Designing an antibody Fv against a Paenibacillus phosphopantetheine-binding protein

The starting design was an antibody Fv that sat across a largely helical face of a phosphopantetheine-binding protein from Paenibacillus. All structures and effects here came from computation, and none was measured experimentally. Residues are numbered sequentially along each chain, with binder positions marked VH or VL.

Target: MVTDPRLPSLRQAVAELLGRSDLSQTLDENESLQSLGLDSVKLINLVIMIEKQYAVMFDDSELLNENFDTLNKIMAKIDEKAGARA

Starting design: VH: EVQLVESGGGLVQPGGSLRLSCAASGYTLSTYSMHWVRQAPGKGLEWVGYNFPQLGLTNYNEKFKGRFTISSDKSKNTAYLQMNSLRAEDTAVYYCSRAKPLFVLAYWGQGTLVTVSS VL: DIQMTQSPSSLSASVGDRVTITCRASQAINYRIAWYQQKPGKAPKLLIYSASILETGVPSRFSGSGSGTDFTLTISSLQPEDFATYYCQEGYNLTATFGQGTKVEIK

Predicted complex (target, then binder):
């Protein structure tokens, strides 16, 4: 199937933040992370992990739950920033 | 252009209280985190804490043990630092600073001096 | 809580010298470090963020390097206007802790 190669590491990051090791294998890319317990503190920590892993930087104004609420949205945000680094 | 202007500093006796203001212009205060940093005379920079209204977050340097409260008023585009139970060692210039990106203090006000003395 | 240890506390150097200031974090902070310059009576000025990204308008003689716990600010050719105190600051784990500062005096 068409599967983004970033999904395994993103699942692991979310699993660690939520304390849910089961999610490292099972987290659906369209599942709401807020519904799984991703609050504002965890959002900032997730952003920090993503910035390290993918060498990108997010502006404060982009830090909205709606922008990071699924793995697919996270991957889209990373793609935006990878194009903006030039 | 982003501008930050601190006010409310002055002379206060030990045990007293003081509220500092940081008037922001050139942007909407709620969309960026606002930090407070102080500097005692002849000493280094000391981070006090921040408020990030868009995410509903506030955090403090543990050193201030609830004596200081950081808040904001969106309608006035202004951040506040409430300081209670003031001590002589709280004498410092207090700066507000807006972050961009997260925890990078890119914009600074001129500072306001707080002197705690009997 | 993260502690930031700068060295040296002060230094004297001549115009044209290469100056290096180091900062060590008590735990890994990735690249989430910033460097500031402060002149007497003025607010701090951001020089470098994300360990190595130069802030707009900062002269290219300033550079930053490092990752993890060990970071360096370098001034490649010291100028008279670089007389100042320099601070590192971590931006990791929802805090913004400063190092104690390094005073650079020009002889």
């Amino acid at each position: 199937m068409v599967t983004d190669p970033r999904l395994p590491s993103l699942r692991q990051a979310v699993a660690e933040l939520l304390g849910r090791s089961d999610l490292s294998q099972t987290l659906d890319e369209n599942e709401s992370l807020q519904s799984l317990g991703l609050d504002s503190v965890k959002l900032i920590n997730l952003v920090i992990m993503i910035e390290k892993q993918y060498a990108v930087m997010f502006d404060d104004s982009e830090l909205l739950n709606e922008n990071f609420d699924t793995l697919n949205k996270i991957m889209a945000k990373i793609d935006e920033k990878a194009g903006a680094r030039a | 252009e982003v501008q930050l202007v601190e006010s409310g500093g002055g002379l206060v006796q030990p045990g007293g209280s003081l509220r500092l203001s940081c008037a922001a212009s050139g942007y909407t205060l709620s969309t960026y985190s606002m930090h407070w940093v102080r500097q005692a005379p002849g000493k280094g920079l000391e981070w006090v804490g921040y408020n990030f209204p868009q995410l509903g977050l506030t955090n403090y340097n543990e050193k201030f043990k609830g004596r200081f409260t950081i808040s904001s008023d969106k309608s006035k585009n202004t951040a506040y630092l409430q300081m209670n139970s003031l001590r002589a060692e709280d004498t410092a210039v207090y700066y507000c600073s807006r972050a961009k990106p997260l925890f990078v203090l890119a914009y600074w006000g001129q500072g306001t001096l707080v002197t705690v003395s009997s | 809580d993260i502690q930031m240890t700068q060295s040296p506390s002060s230094l004297s150097a001549s115009v044209g010298d290469r100056v290096t200031i180091t900062c060590r974090a008590s735990q890994a902070i990735n690249y989430r470090i910033a460097w500031y310059q402060q002149k007497p009576g003025k607010a701090p000025k951001l020089l470098i963020y994300s360990a190595s990204i130069l802030e707009t308008g900062v002269p290219s003689r300033f550079s930053g390097s490092g990752s993890g716990t060990d970071f360096t600010l370098t001034i490649s050719s010291l100028q008279p206007e670089d007389f100042a105190t320099y601070y590192c600051q971590e931006g990791y784990n929802l805090t913004a802790t400063f190092g104690q500062g390094t005073k650079v005096e020009i002889k």

At one end of the site, VH Tyr32 hydrogen-bonded to target Asp59, while VH Ser33 and the backbone of VH Leu102 bonded to Asp60. VH Phe52, Leu55, Leu57 and Leu102 covered a greasy patch around target Ile44 and Leu63. At the other end, the VL loops met target Val41, Ile48, Glu51 and Lys52.

Design 1. We began with VH serine 33 to asparagine, VH glutamine 54 to tryptophan and VH leucine 102 to tyrosine: predicted binding was far down against the running best, still the starting design. No reliable pose emerged. All three original residues had hydrogen-bonded to the target's stretch from Asp60 to Leu63, and larger side chains may have crowded it.

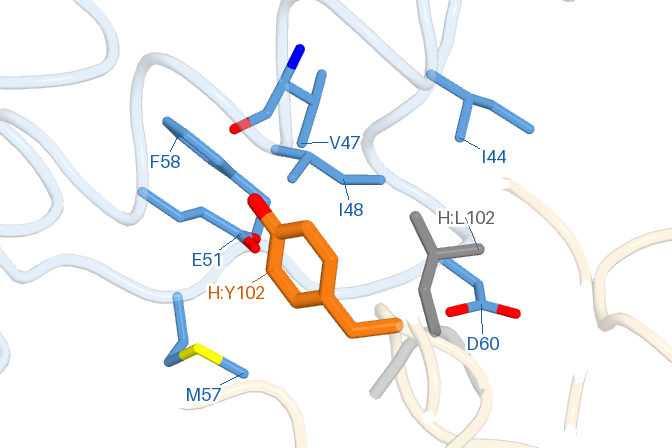
VH leucine 102 to tyrosine, overlaid on the earlier pose near target Ile44, Ile48 and Asp60, with the old side chain gray, the new one orange and the target blue. In every panel, a dashed line is a polar contact in that particular model; only those that persist from model to model count as bonds in the text.

Design 2. What VH phenylalanine 52 to aspartate, VL tyrosine 31 to isoleucine and VL asparagine 93 to glutamate did was sharply reduce predicted binding. The complex could not be placed with confidence. VH Phe52 had rested against target Asp60 and Leu63, so an aspartate there plausibly traded packing for charge repulsion. Isoleucine also lacked the hydroxyl that VL Tyr31 had offered the backbone of target Lys52.

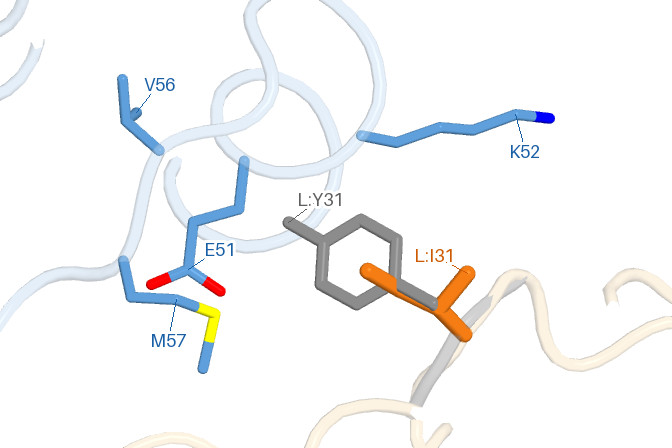
VL tyrosine 31 to isoleucine, overlaid on the earlier pose beside target Glu51 and Lys52.

Design 3. With VH threonine 31 to isoleucine, VH tyrosine 32 to leucine and VH phenylalanine 52 to tryptophan in place, predicted binding stayed about level. VH Leu32 lost the bond to target Asp59, and VH Ile31 made no lasting contact. However, the larger VH Trp52 reached Ile44, and VH Arg98 formed salt bridges with Asp59 and Asp60. Gains and losses apparently balanced, and the starting design stayed.

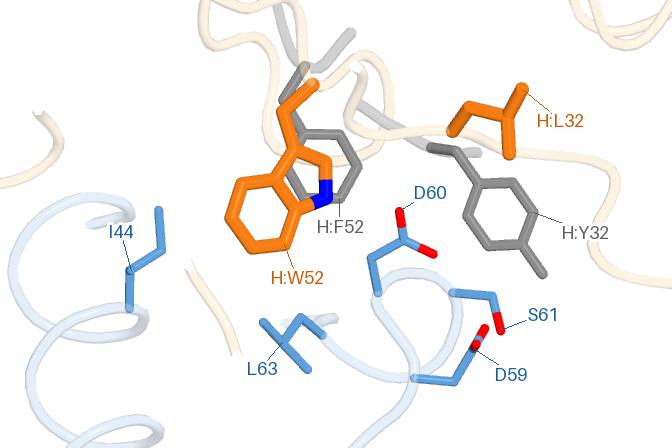
VH phenylalanine 52 to tryptophan and tyrosine 32 to leucine, with target Ile44, Asp59, Asp60 and Leu63.

Design 4. Next came VH leucine 57 to proline and VL serine 50 to glycine, and the predicted effect was strongly unfavorable. There was no trustworthy pose. VH Leu57 had lain against target Ser40 and Ile44, whereas VL Ser50 had only grazed Met57. Proline restricts a backbone and glycine loosens it, so either could have disturbed its loop.

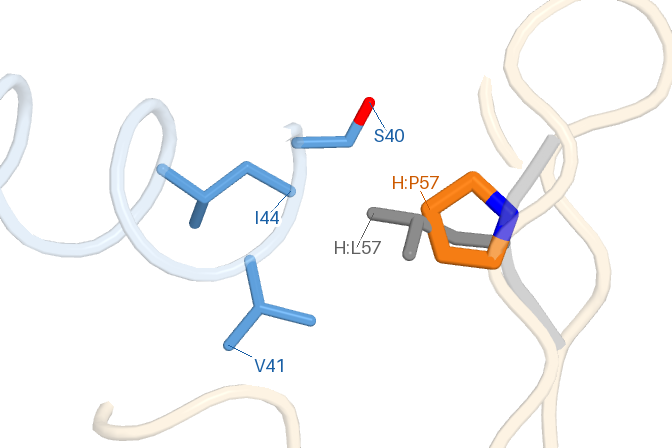
VH leucine 57 to proline, overlaid on the earlier pose near target Ser40, Val41 and Ile44.

Design 5. After VH tyrosine 32 to phenylalanine, VH glutamine 54 to leucine and VH leucine 57 to phenylalanine, predicted affinity stood far below that of the running best. The pose was again uncertain. The first two swaps removed polar groups that had bonded to target Asp59 and the backbone of Ser61 and Leu63. Added grease probably could not replace those directional bonds.

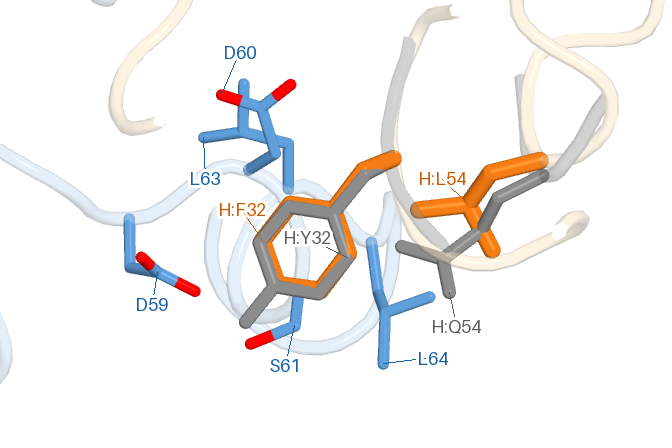
VH glutamine 54 to leucine and tyrosine 32 to phenylalanine, overlaid on the earlier pose by target Asp59, Ser61 and Leu63.

Design 6. As a result of VH phenylalanine 52 to tyrosine, VL tyrosine 31 to phenylalanine and VL leucine 94 to aspartate, predicted affinity decreased steeply. Without a dependable pose, we could only infer why. VL Leu94 had covered target Val41 and Ile44, poor neighbors for a charge, and VL Phe31 could not hydrogen-bond to Lys52 as tyrosine had.

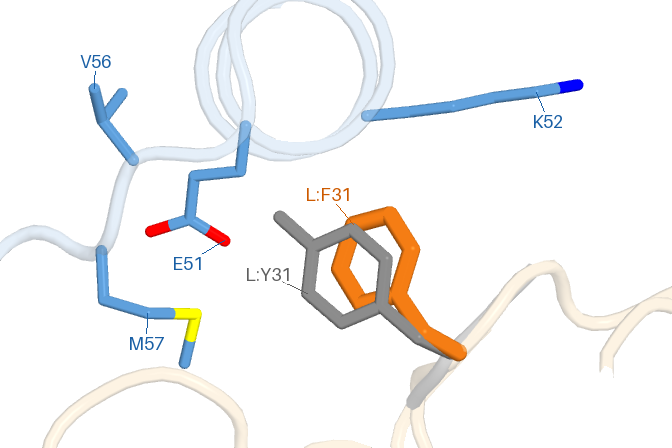
VL tyrosine 31 to phenylalanine, overlaid on the earlier pose beside target Glu51, Lys52 and Met57.

Design 7. Then came VH leucine 55 to isoleucine, VH proline 101 to arginine and VL isoleucine 29 to aspartate: predicted binding was far up. VH Arg101 extended proline's contact with target Met57 to Phe58, and neighboring VH Lys100 gained a backbone hydrogen bond to Asp60. Removing proline may have let the loop settle closer. VH Ile55 kept Ser40 and Ile44 but lost Leu63, while VL Asp29 only brushed Lys52. All three swaps went forward as the new running best.

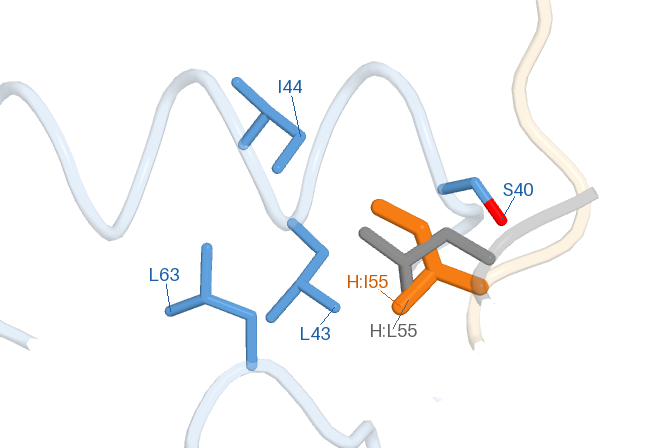
VH leucine 55 to isoleucine, with target Ser40, Leu43, Ile44 and Leu63.

Design 8. What VH tyrosine 32 to asparagine, VH serine 33 to leucine and VH phenylalanine 52 to tyrosine did was reduce predicted binding. VH Asn32 no longer reached target Asp59, and VH Leu33 held Asp60 through its backbone alone. VH Tyr52 added packing on Ile44 and a bond to the Asp60 backbone, which seemingly did not compensate.

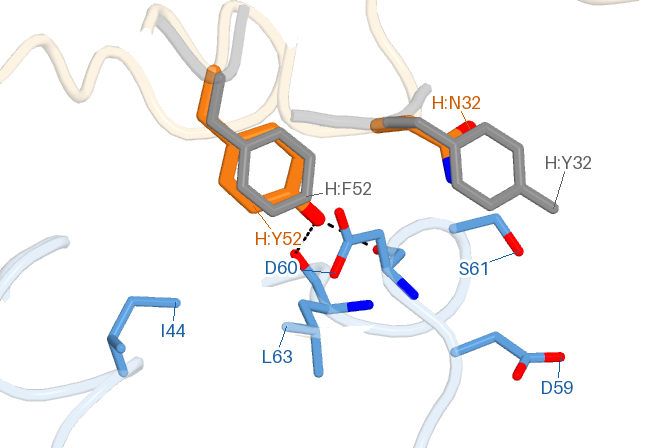
VH phenylalanine 52 to tyrosine and tyrosine 32 to asparagine, with target Ile44, Asp59, Asp60 and Leu63.

Design 9. With VL tyrosine 31 to tryptophan, VL glycine 91 to alanine and VL leucine 94 to histidine in place, predicted binding rose. VL His94 still covered target Val41 and Ile44 and added a hydrogen bond to Asn45, so a polar ring seemed to suit this border between greasy and polar surface. VL Trp31 kept the packing on Glu51 and Lys52 without tyrosine's hydrogen bond, and VL Ala91 made no steady contact. Although VL Arg32 lost its salt bridge to Glu51, this became the running best.

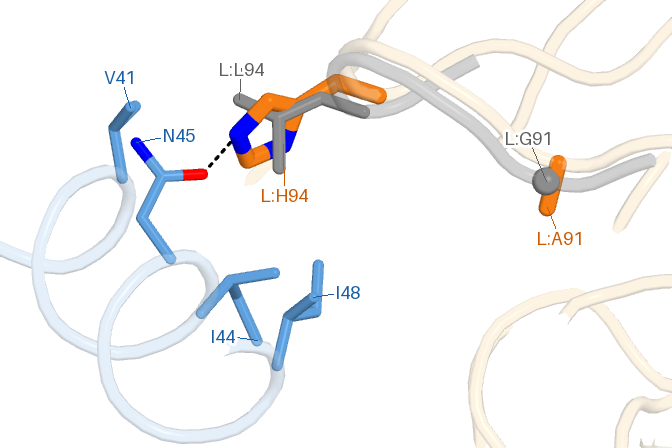
VL leucine 94 to histidine and glycine 91 to alanine, with target Val41, Ile44, Asn45 and Ile48.

Design 10. For VH tyrosine 32 to phenylalanine, VH serine 33 to threonine and VL tryptophan 31 to alanine, the predicted effect was unfavorable. VH Thr33 preserved serine's bonds to target Asp60. The likelier costs were VH Phe32, which lost Asp59, and VL Ala31, too short to reach Glu51 and Lys52.

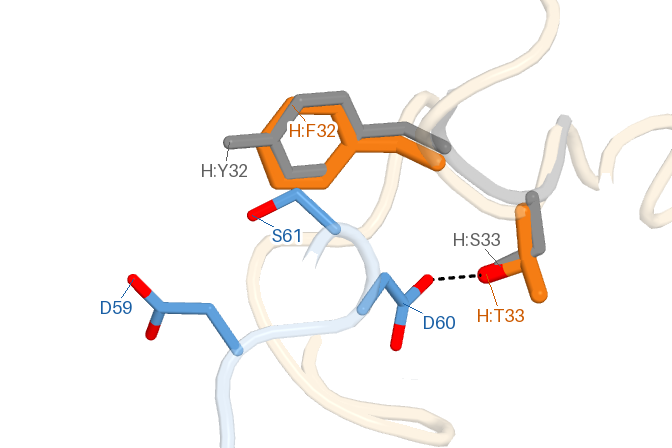
VH tyrosine 32 to phenylalanine and serine 33 to threonine, with target Asp59, Asp60 and Ser61.

Design 11. After VH tyrosine 32 to glutamine, VH serine 33 to isoleucine and VH glutamine 54 to valine, predicted affinity stood far below that of the running best. All three positions lost their hydrogen bonds to the target's stretch from Asp59 to Leu63. VH Ile33 still touched Asp60 and VH Val54 still touched Leu64, which suggested that contact alone was insufficient here.

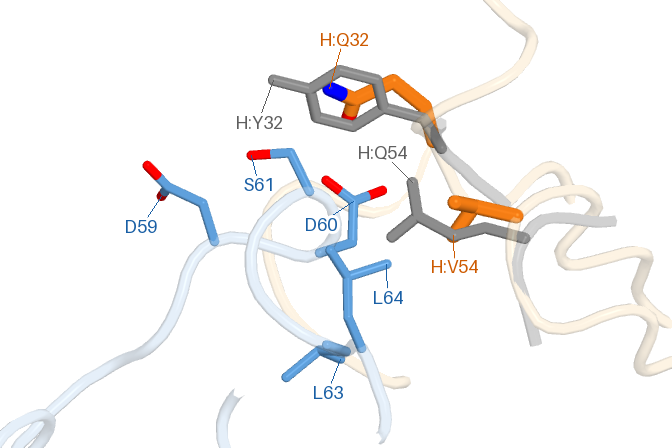
VH glutamine 54 to valine and tyrosine 32 to glutamine, with target Asp59, Ser61, Leu63 and Leu64.

Design 12. As a result of VH isoleucine 55 to leucine and VL tyrosine 92 to aspartate, predicted affinity increased. The restored VH Leu55, which branches farther from the backbone, regained target Leu63. VL position 92 had no steady contact before or after, but adjacent VL Asn93 now bonded to Asn45 and joined VL Trp31 against Ile48. The aspartate may have acted through its loop's shape, though neither swap was tried alone. Both were carried into the new running best.

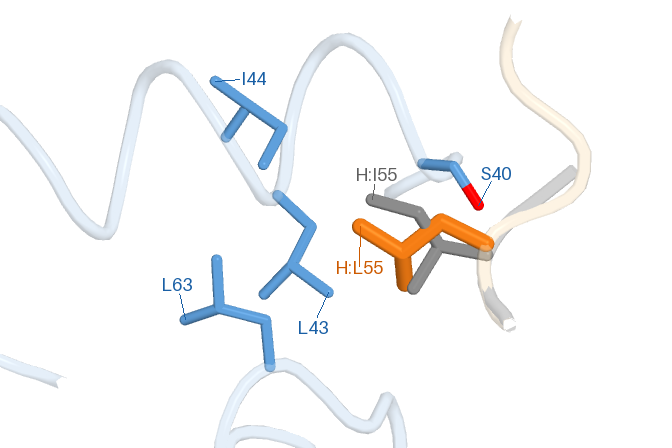
VH isoleucine 55 to leucine, with target Ser40, Leu43, Ile44 and Leu63.

Design 13. We next saw VH threonine 31 to leucine, VH serine 33 to glutamine and VL asparagine 93 to aspartate: predicted binding was down. VH Gln33 kept the bonds to target Asp60, but VH Leu31 lost a backbone bond that threonine had by now formed with Ser61. VL Asp93 let go of Asn45 and Ile48, perhaps because a carboxylate cannot donate a hydrogen bond as an amide can.

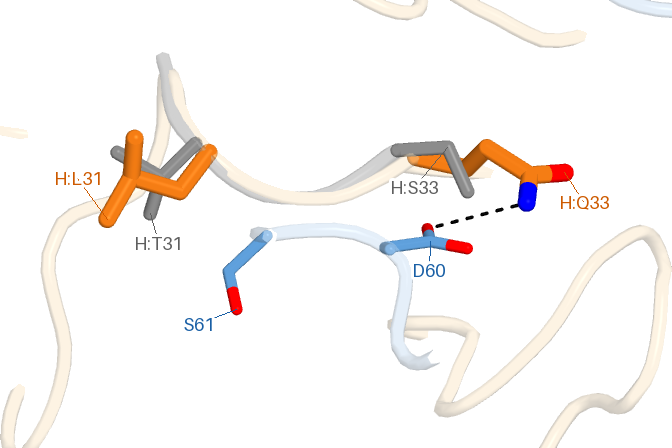
VH serine 33 to glutamine and threonine 31 to leucine, with target Asp60 and Ser61.

Design 14. What VH tyrosine 32 to leucine, VH alanine 99 to tyrosine and VL arginine 32 to asparagine did was greatly reduce predicted binding. VH Leu32 came away from target Asp59 through Ser61, and VL Asn32 from Ile48. VH Tyr99 pressed on Asp60, while backbone bonds from VH Thr31 and Lys100 disappeared. Its bulk may have wedged the loops away, which could explain why Leu32 had been tolerated in design 3.

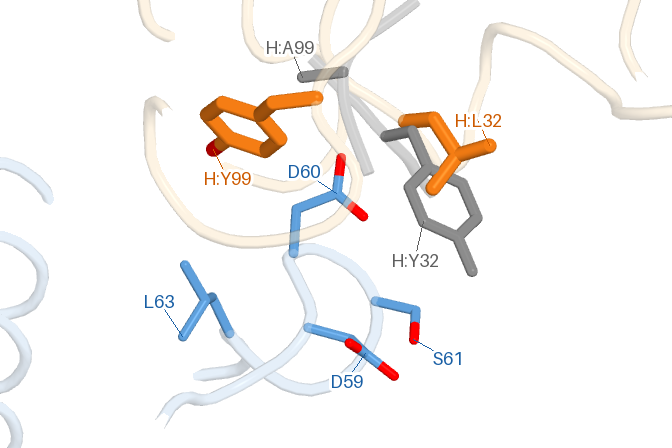
VH tyrosine 32 to leucine and alanine 99 to tyrosine, with target Asp59, Asp60 and Ser61.

Design 15. With VH threonine 31 to glutamate, VH arginine 101 to lysine and VL tryptophan 31 to threonine in place, predicted binding stayed about level. VH Lys101 kept target Met57 but lost Phe58 and a salt bridge that arginine had by now made with Glu51. VL Thr31 lost Ile48 and Lys52. New packing by VH Glu31 on Ser61, VH Leu57 on Ile44 and VH Leu102 on Ile48 and Leu63 may have offset this. The running best was unchanged.

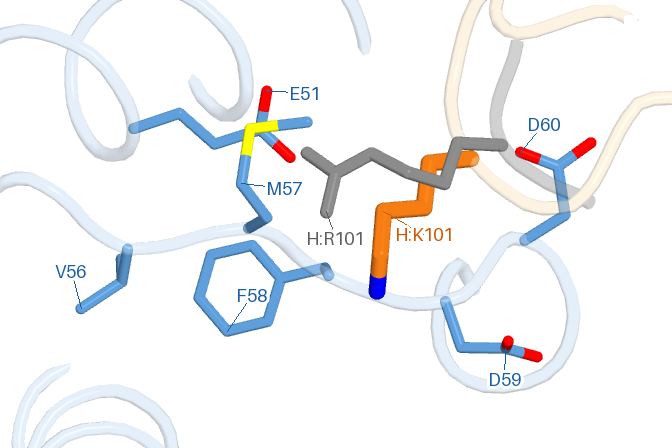
VH arginine 101 to lysine, with target Glu51, Met57 and Phe58.

Design 16. For VH arginine 101 to proline, VL tryptophan 31 to tyrosine and VL histidine 94 to isoleucine, the predicted effect was strongly unfavorable. VH Pro101 retained only target Met57, VL Tyr31 made no lasting contact, and VL Ile94 gave up both the packing on Val41 and Ile44 and the bond to Asn45. VL Arg32 recovered its salt bridge to Glu51, apparently too little to cover these losses.

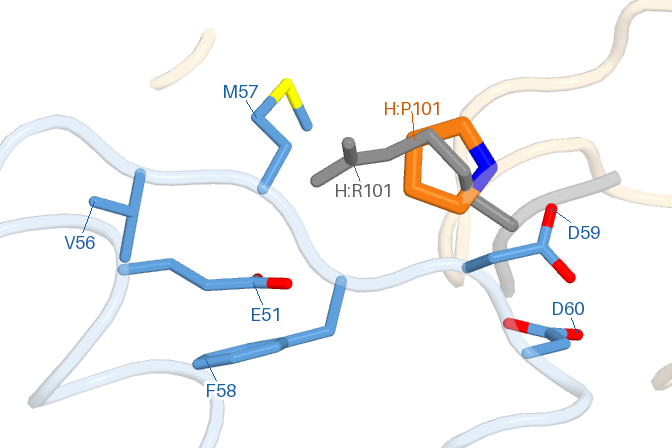
VH arginine 101 to proline, with target Glu51, Met57 and Phe58.

Design 17. After VH threonine 31 to aspartate, VH arginine 101 to serine and VL histidine 94 to asparagine, predicted affinity stood below that of the running best. VH Asp31 kept the backbone bond to target Ser61. VH Ser101 bonded to the Phe58 backbone but lost Glu51 and Met57. VL Asn94 merely skimmed Ile44, and VL Asn93 lost Asn45 and Ile48. Shorter polar side chains seemed unable to cover the same surface.

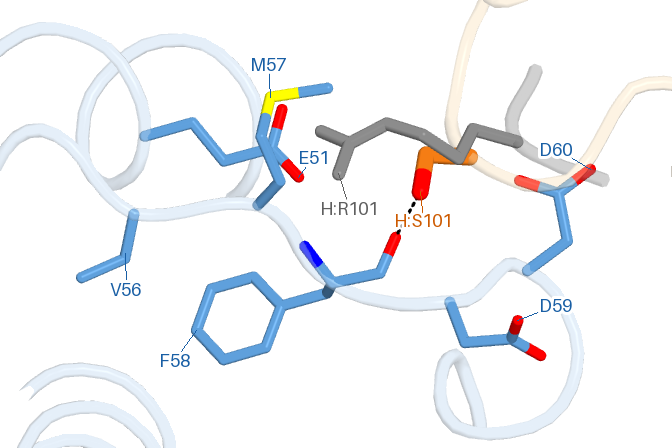
VH arginine 101 to serine, with target Glu51, Met57 and Phe58.

Design 12 was therefore the best overall, with a confidently modelled interface and predicted binding far better than at the start. It carried VH Arg101 and VL Asp29, Trp31, Ala91, Asp92 and His94.

Final design: VH: EVQLVESGGGLVQPGGSLRLSCAASGYTLSTYSMHWVRQAPGKGLEWVGYNFPQLGLTNYNEKFKGRFTISSDKSKNTAYLQMNSLRAEDTAVYYCSRAKRLFVLAYWGQGTLVTVSS VL: DIQMTQSPSSLSASVGDRVTITCRASQADNWRIAWYQQKPGKAPKLLIYSASILETGVPSRFSGSGSGTDFTLTISSLQPEDFATYYCQEADNHTATFGQGTKVEIK

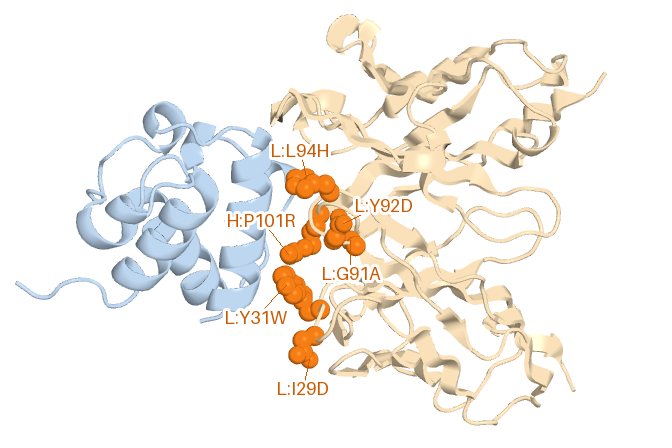
The whole final complex, with the target pale blue, the binder pale orange and side chains that differ from the start as orange spheres.

So what did this target want? Because swaps came in groups, the lessons remained inferences. Around target Asp59, Asp60 and Ser61, the predictions favored hydrogen-bonding side chains at VH Tyr32, Ser33 and Gln54, supported by backbone bonds from VH Thr31, Lys100 and Leu102. Over target Ile44 and Leu63, they favored an aromatic ring at VH 52 and leucines at VH 55 and 102, with VH Leu57 against Ser40.

Near target Glu51, Met57 and Phe58, they favored a long, positive side chain at VH 101. Along the target helix from Val41 to Lys52, they favored VL His94 and Asn93, which both packed and hydrogen-bonded, with VL Arg32 and Trp31 over Ile48, although one design held level without the tryptophan. They weighed against acids at VH 52 or VL 93 and 94, proline at VH 57 or 101, bulk at VH 99, and greasy replacements that stripped hydrogen bonds from VH 33 and 54.